The target is the sigma-24 subunit of RNA polymerase from Frankiaceae, an ECF-subfamily sigma factor. Its binding site is a mostly helical surface where aromatic and aliphatic side chains lie among charged ones.

Target sequence: MPASLAVPSFEALFREHHGAVLRFAQRRLGDDEAAWDVVSETFLAAWRHRQRHPATPDELRAWLYGIAGNVVRNQRRAGIRRLRLEARIVGSGLATDPTALTDEDIADETVRRDTAWQALERLSPDDREILQLAGWEGLDLHGLSVALEVSAATAKVRLHRARRRLETALAEAASTPTGAEAPASPIFQEGS

The starting binder has 63 residues and meets this site through its first and third helices.

Starting sequence: MWEIFLEGLKNLESMNAEQIEAMAKKVEEYMEKNGDKDDDPEERAFAKVLLKILKEYLEELRQ

The predicted pose of the binder on its target:
């Protein structure tokens, strides 16, 4: 038996994982035709790099998410607007994607989502990406290391910092009555 | 259909340019028969990947 055939066939790889890649793309692009293009380009790149195919199914999915992220970034250079953020912020990280919502729940969560959206928009693309991979795709530190091609230790530091920056951005959004007013007030000029 | 696509991938390195062109034509014919219908978007997306692989390999052979 050839040793290279311990890896799942390319057809099986596509059948098992294209749905996850499609959802990854849909969350980021909001255009079904563009999302299917991401699927095709992702699996073309996976074919080109098949000699580097990871051994485990969990690593394989993370690897495909890394490739898909590169493809989405290339397509998003045209300024394609990201989907409205429907995920909730739990502690210092993104929660999983929202489930279907009622109309009344959507109204209340839209106000909270606008604050979370504003906070995410203030983050660097790299911070946003690692939070999305951890929160939306559910990758653990090992999966993040595979998807981002960094060590697990580096992924841990970056995720921690991204969560702290999200936490700061959320606190600033919650405490600022108008965005331009707070820095104009002198501190300890009480006799003035 | 999948079997034809898979066999093409397995034999890709041993195929000459004429054989690759013939396989690409078969893939294109499959895509035309399914036209714009999305009754099997999974298979259609895979056919797009295969066609791109075949065209890239053909380009490499012709340099």
């Amino acid at each position: 038996m050839p040793a290279s055939l311990a890896v799942p066939s390319f057809e099986a790889l596509f059948r098992e994982h294209h749905g996850a890649v499609l959802r990854f793309a849909q969350r980021r692009l909001g255009d079904d035709e563009a999302a299917w293009d991401v699927v095709s380009e992702t699996f073309l790149a996976a074919w080109r790099h098949r000699q580097r195919h990871p051994a485990t199914p969990d690593e394989l999915r993370a690897w495909l998410y890394g490739i898909a992220g590169n493809v989405v970034r290339n397509q998003r250079r045209a300024g394609i607007r990201r989907l409205r953020l429907e995920a909730r912020i739990v502690g210092s990280g993104l929660a999983t994607d929202p489930t279907a919502l009622t109309d009344e729940d959507i109204a209340d969560e839209t106000v909270r989502r606008d604050t979370a959206w504003q906070a995410l928009e203030r983050l660097s693309p790299d911070d946003r990406e690692i939070l999305q991979l951890a929160g939306w795709e559910g990758l653990d530190l090992h999966g993040l290391s595979v998807a981002l091609e960094v060590s697990a230790a580096t992924a841990k530091v970056r995720l921690h910092r991204a969560r702290r920056r999200l936490e700061t951005a959320l606190a600033e959004a919650a405490s600022t009555p108008t965005g331009a007013e707070a820095p104009a007030s002198p501190i300890f000029q009480e006799g003035s | 259909m999948w079997e034809i696509f898979l066999e093409g991938l397995k034999n890709l390195e041993s195929m000459n340019a004429e054989q690759i062109e013939a396989m690409a034509k078969k893939v294109e014919e499959y895509m035309e028969k399914n036209g714009d219908k999305d009754d099997d978007p999974e298979e259609r997306a895979f056919a797009k990947v295969l066609l791109k692989i075949l065209k890239e390999y053909l380009e490499e052979l012709r340099q």

All structures and outcomes here are computed, not measured. Each trial changes the best design so far and is compared with it.

The first trial makes F46K and K52R in helix 3. The binder's F46 rests on target F10, E11 and F14, while its K52 pairs with target E41 and touches L44. Predicted binding is about as strong as before, so neither change is kept. The lysine retains only target F14. The arginine preserves the salt bridge but approaches the like charge of target R48.

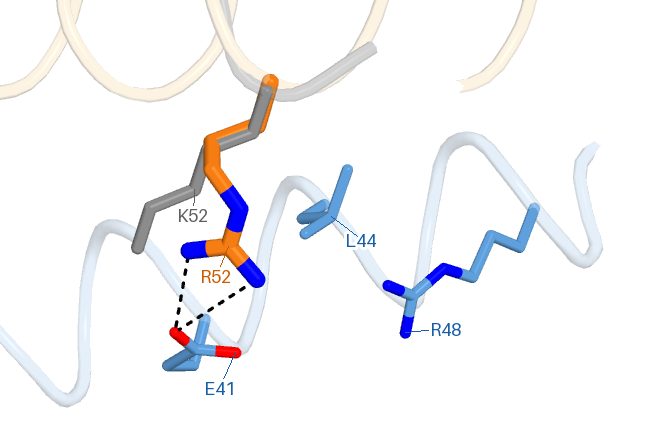
K52R with target E41, L44 and R48, showing the old side chain in gray, the new one in orange and the target's residues in blue. Only one of the repeated predictions is pictured each time, with dashes for its possible hydrogen bonds; the text follows the consensus of the predictions, so the two can differ.

F46P replaces the same phenylalanine on its own. The predicted effect is negative. Proline only grazes target F14, and binder V49 loses target F10 and F43. Since lysine was tolerated here alongside K52R, the likely problem is proline's disruption of the helix more than the missing ring.

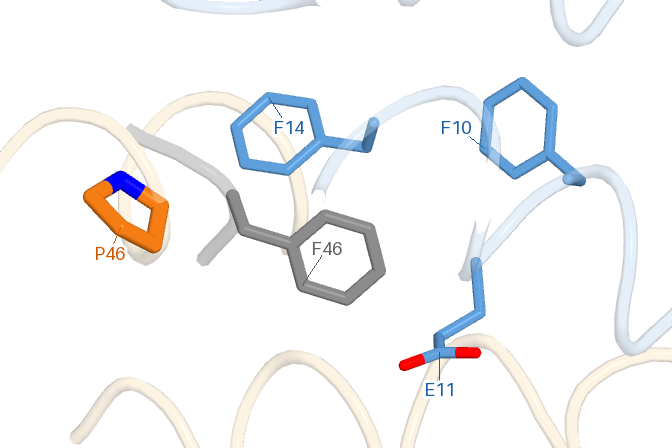
F46P with target F10, E11 and F14.

Next come A45V, K48L and E56I, all in helix 3. Binder A45 touches target W36, binder K48 brushes target S40, and binder E56 lies against target L44 while pairing with target R48. The modelled complex seems more loosely bound. Valine adds target F14 and S40, and leucine still only brushes S40. Isoleucine cannot form the salt bridge, a plausible cost, though no change is isolated.

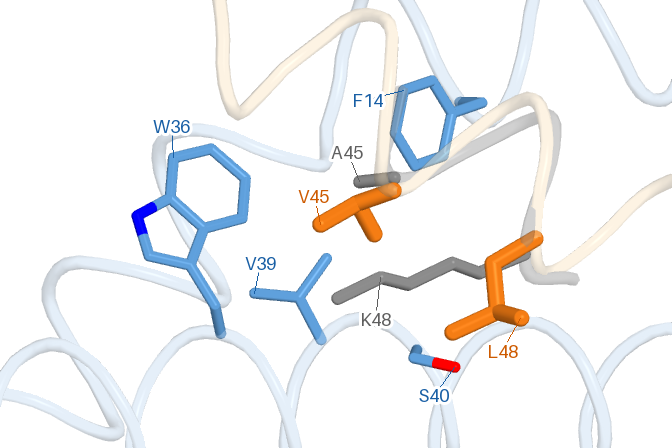
A45V and K48L with target F14, W36, V39 and S40.

The fourth trial combines F46T, V49I and K52R. It revisits binder positions 46 and 52 and adds V49, which sits among target F10, S40, F43 and L44. This binder is predicted to match the starting design, which stays. Threonine retains target F14, isoleucine meets F14 and S40, and arginine hydrogen-bonds to S40 while still pairing with E41. Gains and losses may cancel.

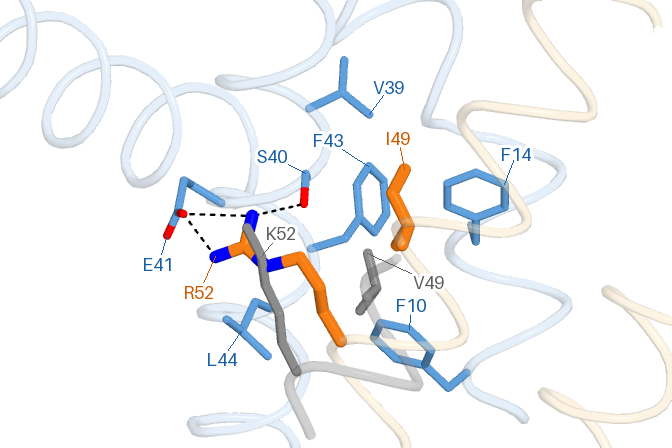
V49I and K52R with target F10, F14, V39, S40, E41, F43 and L44.

P41I and A45Y replace two helix 3 residues that both touch target W36. Predicted binding is weaker. Both new side chains still meet W36, but the much larger tyrosine finds no further partner. It may be too bulky or rigid for this spot, although the changes are not tested apart.

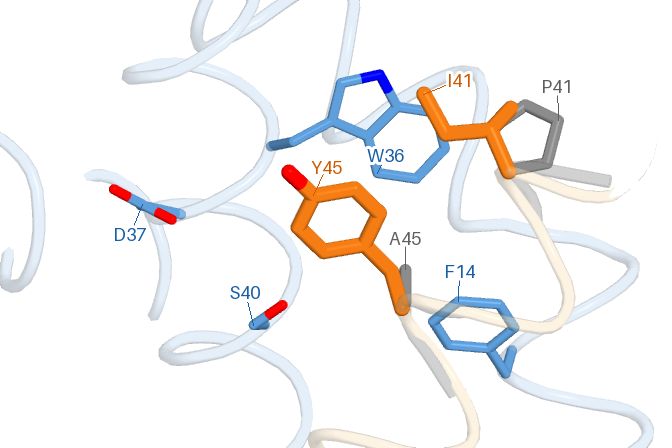
A45Y and P41I with target F14, W36, D37 and S40.

E42R and I53Y also fall in helix 3, where E42 lies against target F14 and H18, and I53 against target W47. The predicted effect is strongly negative. The binder cannot be placed reliably, so contacts offer no explanation. Either the charge reversal near target R15 or the added bulk at binder position 53 could be responsible.

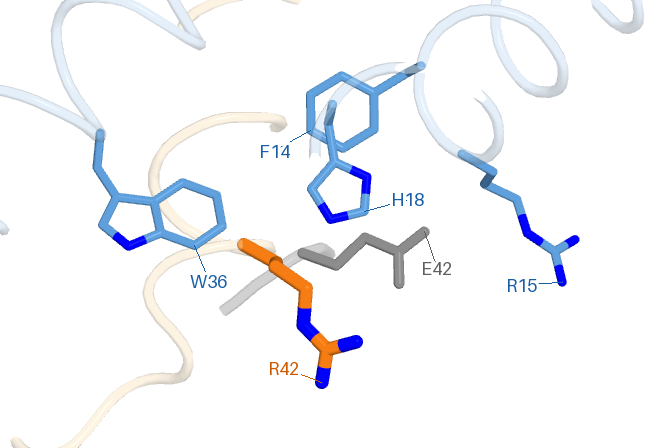
E42R with target F14, R15, H18 and W36.

A45L enlarges the alanine that touches only target W36. The modelled complex seems more tightly bound, and this becomes the best design so far. Leucine reaches target F14, H18, W36 and V39, and binder E42 gains a salt bridge to target R15. Leucine probably fills a hydrophobic hollow that alanine left open, with a shape that suits it better than valine or tyrosine.

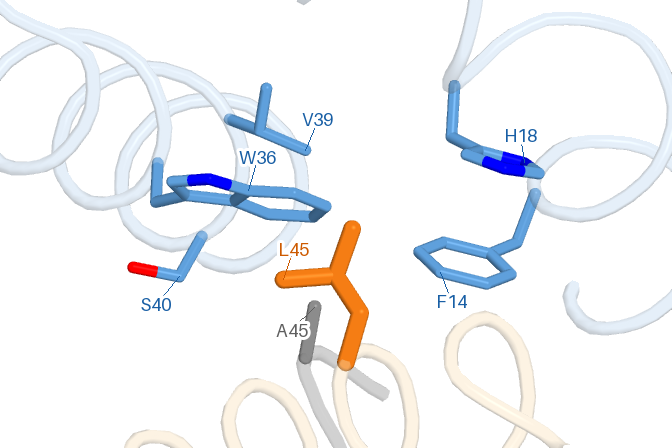
A45L with target F14, H18, W36, V39 and S40.

The eighth trial makes L6F and E42V. L6, in helix 1, touches target E11, and E42 now pairs with target R15 besides meeting F14 and H18. This binder is predicted to underperform the A45L design. Phenylalanine finds no new partner. Valine keeps target F14 and H18 but gives up the salt bridge, which may account for the decline.

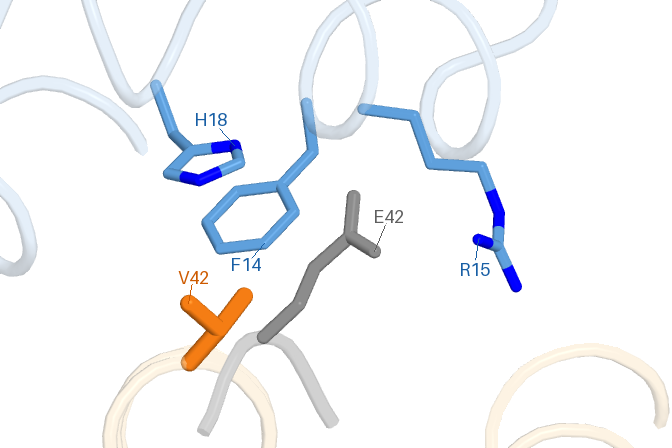
E42V with target F14, R15 and H18.

E13K and K52A alter two charged residues. E13, in helix 1, pairs with target R50, while K52 pairs with target E41 and lies along S40 and L44. Predicted binding is far weaker, and the model yields no dependable arrangement of the complex. Losing both salt bridges and putting a positive charge near target R50 is a plausible cause, but there are no contacts to confirm it.

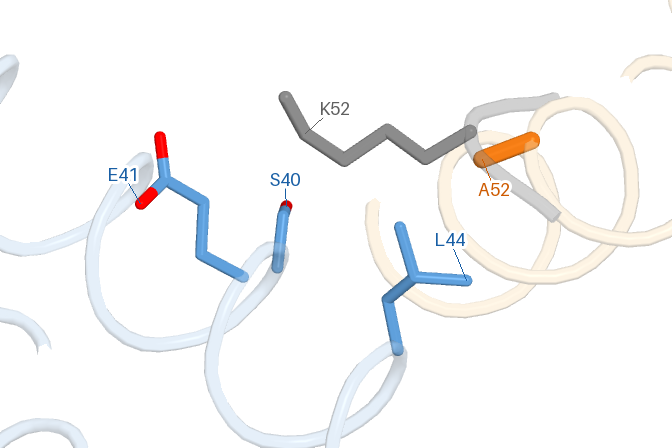
K52A with target S40, E41 and L44.

E13G changes only the binder's partner for target R50. The predicted effect is negative. Glycine makes no lasting contact with the target, suggesting that the salt bridge matters, although glycine may also loosen helix 1.

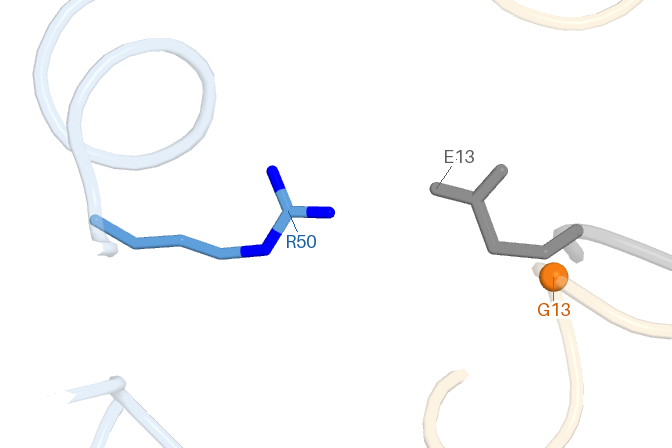
E13G with target R50.

V49L lengthens a helix 3 side chain now nestled against target F10, S40 and F43. The modelled complex seems much more loosely bound. Leucine keeps target F10 and F43 and trades S40 for F14 and L44, while binder I53 loses target F10. The contacts alone do not explain so large a drop. Isoleucine was tolerated in an earlier combination, so this spot may prefer branching close to the backbone.

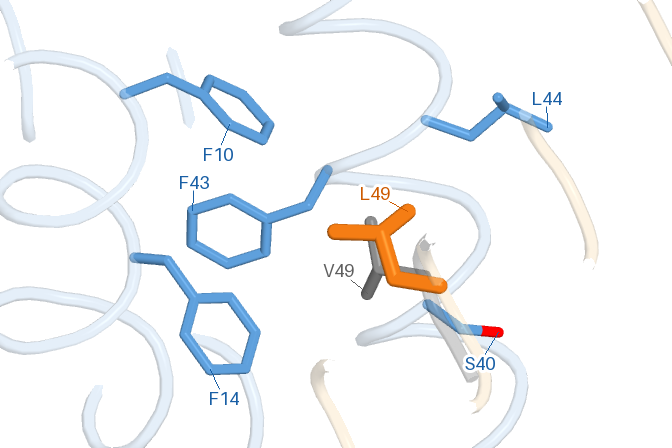
V49L with target F10, F14, S40, F43 and L44.

The twelfth trial makes L6V, E13I and E42D. The original residues meet target E11, target R50, and target F14, R15 and H18, respectively. This binder is predicted to fall short of the best design so far. Valine keeps target E11, but isoleucine loses R50. Aspartate hydrogen-bonds to target H18 yet no longer reaches R15 or F14. The lost salt bridges are likely contributors, and the right charge apparently needs enough length too.

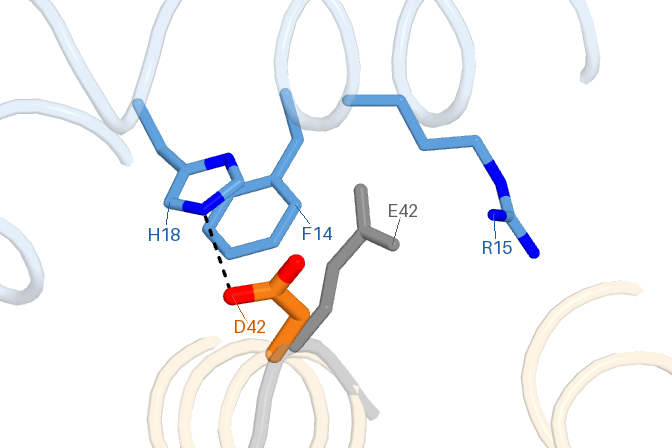
E42D with target F14, R15 and H18.

L45E swaps the leucine that lies among target F14, H18, W36 and V39. Predicted binding is far weaker. Glutamate retains only target W36, probably because a charged group is costly to bury in this hydrophobic hollow.

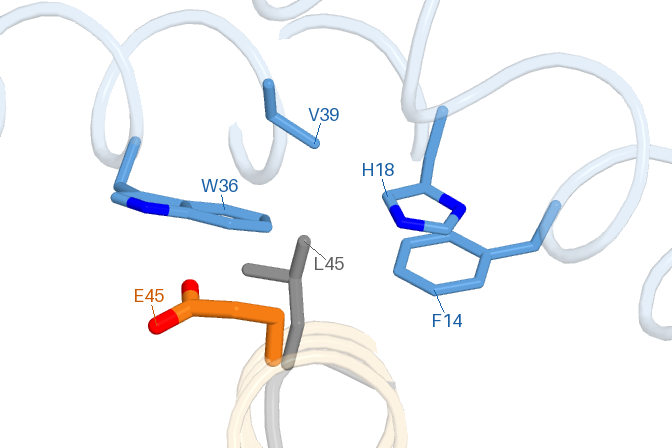
L45E with target F14, H18, W36 and V39.

M31L, in helix 2, comes with P41I, in helix 3. Neither original residue steadily touches the target in the best design so far. The predicted effect is positive, and both changes are kept. Binder L31 stays clear of the target, while binder I41 settles against target W36 and binder K48 shifts from target S40 to W36. Covering that tryptophan may help, though M31L could contribute within the binder. The result also hints that tyrosine was the liability when P41I accompanied A45Y.

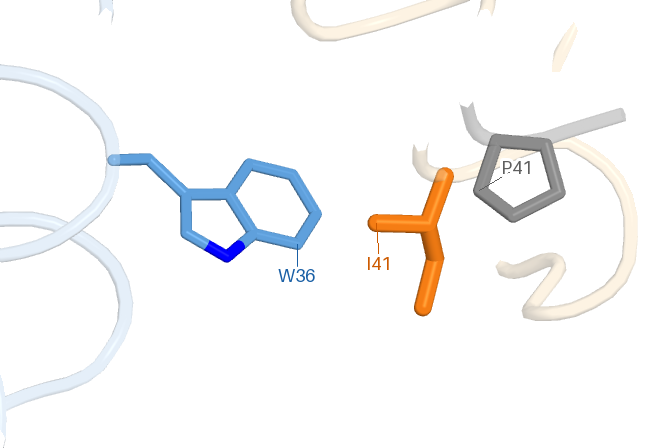
P41I with target W36.

The fifteenth trial makes W2M, R44K and K48R. W2, in helix 1, lies against target E11, F14 and R15. In helix 3, R44 grazes target W36 and K48 rests on it. The modelled complex seems more tightly bound, and all three changes are kept. Methionine only brushes target R15, but binder K44 and R48 both lie against target W36, and the arginine forms a salt bridge with target E33. Long basic side chains likely suit this aromatic ring with its acidic neighbors, though no single change can be credited.

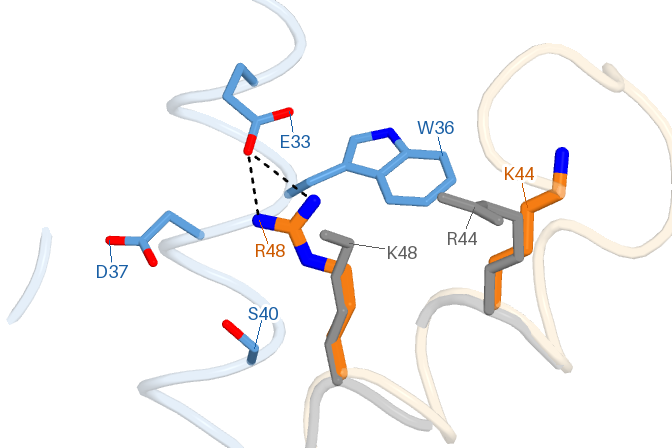
K48R and R44K with target E33, W36, D37 and S40.

Y57R replaces a helix 3 tyrosine that now touches target W47 and hydrogen-bonds to target R50. This binder is predicted to match the best design so far, so the tyrosine stays. Arginine makes no lasting target contact, suggesting that the tyrosine's interactions add little.

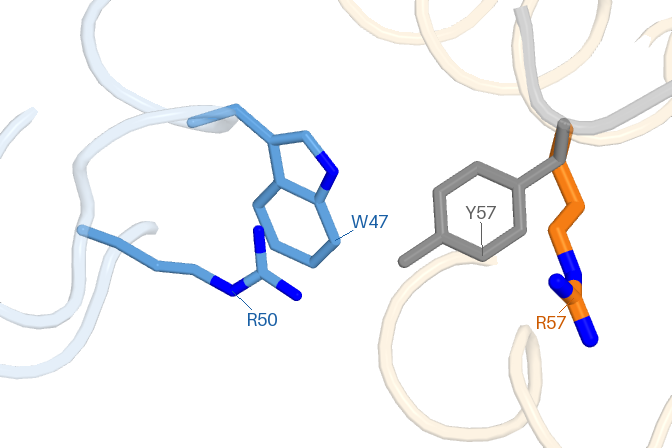
Y57R with target W47 and R50.

The best design overall comes from the fifteenth trial and carries W2M, M31L, P41I, R44K, A45L and K48R. It is predicted to bind far better than the start, with a confidently modelled interface.

Final sequence: MMEIFLEGLKNLESMNAEQIEAMAKKVEEYLEKNGDKDDDIEEKLFARVLLKILKEYLEELRQ

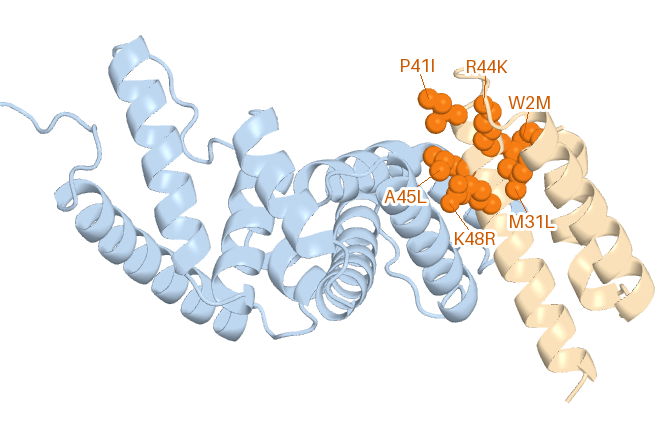
The whole final complex, with the target in pale blue, the binder in pale orange and side chains that differ from the start as orange spheres.

For this target, the predictions favor a closely fitted hydrophobic center edged with complementary charges. The clearest preferences are leucine at binder position 45, between target F14, W36 and V39, and valine at binder position 49, against target F10, S40 and F43. Binder L9, F46 and I53 cover more of the aromatic surface, although position 46 tolerates some polar replacements in combination. Around target W36, the favored set is binder I41, K44 and R48, with the arginine reaching target E33.

At the edges, the predictions favor glutamates at binder positions 13, 42 and 56, facing target R50, R15 and R48, and a long basic residue at binder position 52, facing target D37 and E41. Only the glutamate at 13 was tested alone. They disfavor giving up these salt bridges, as well as proline at binder position 46, glutamate or probably tyrosine at 45, and leucine at 49.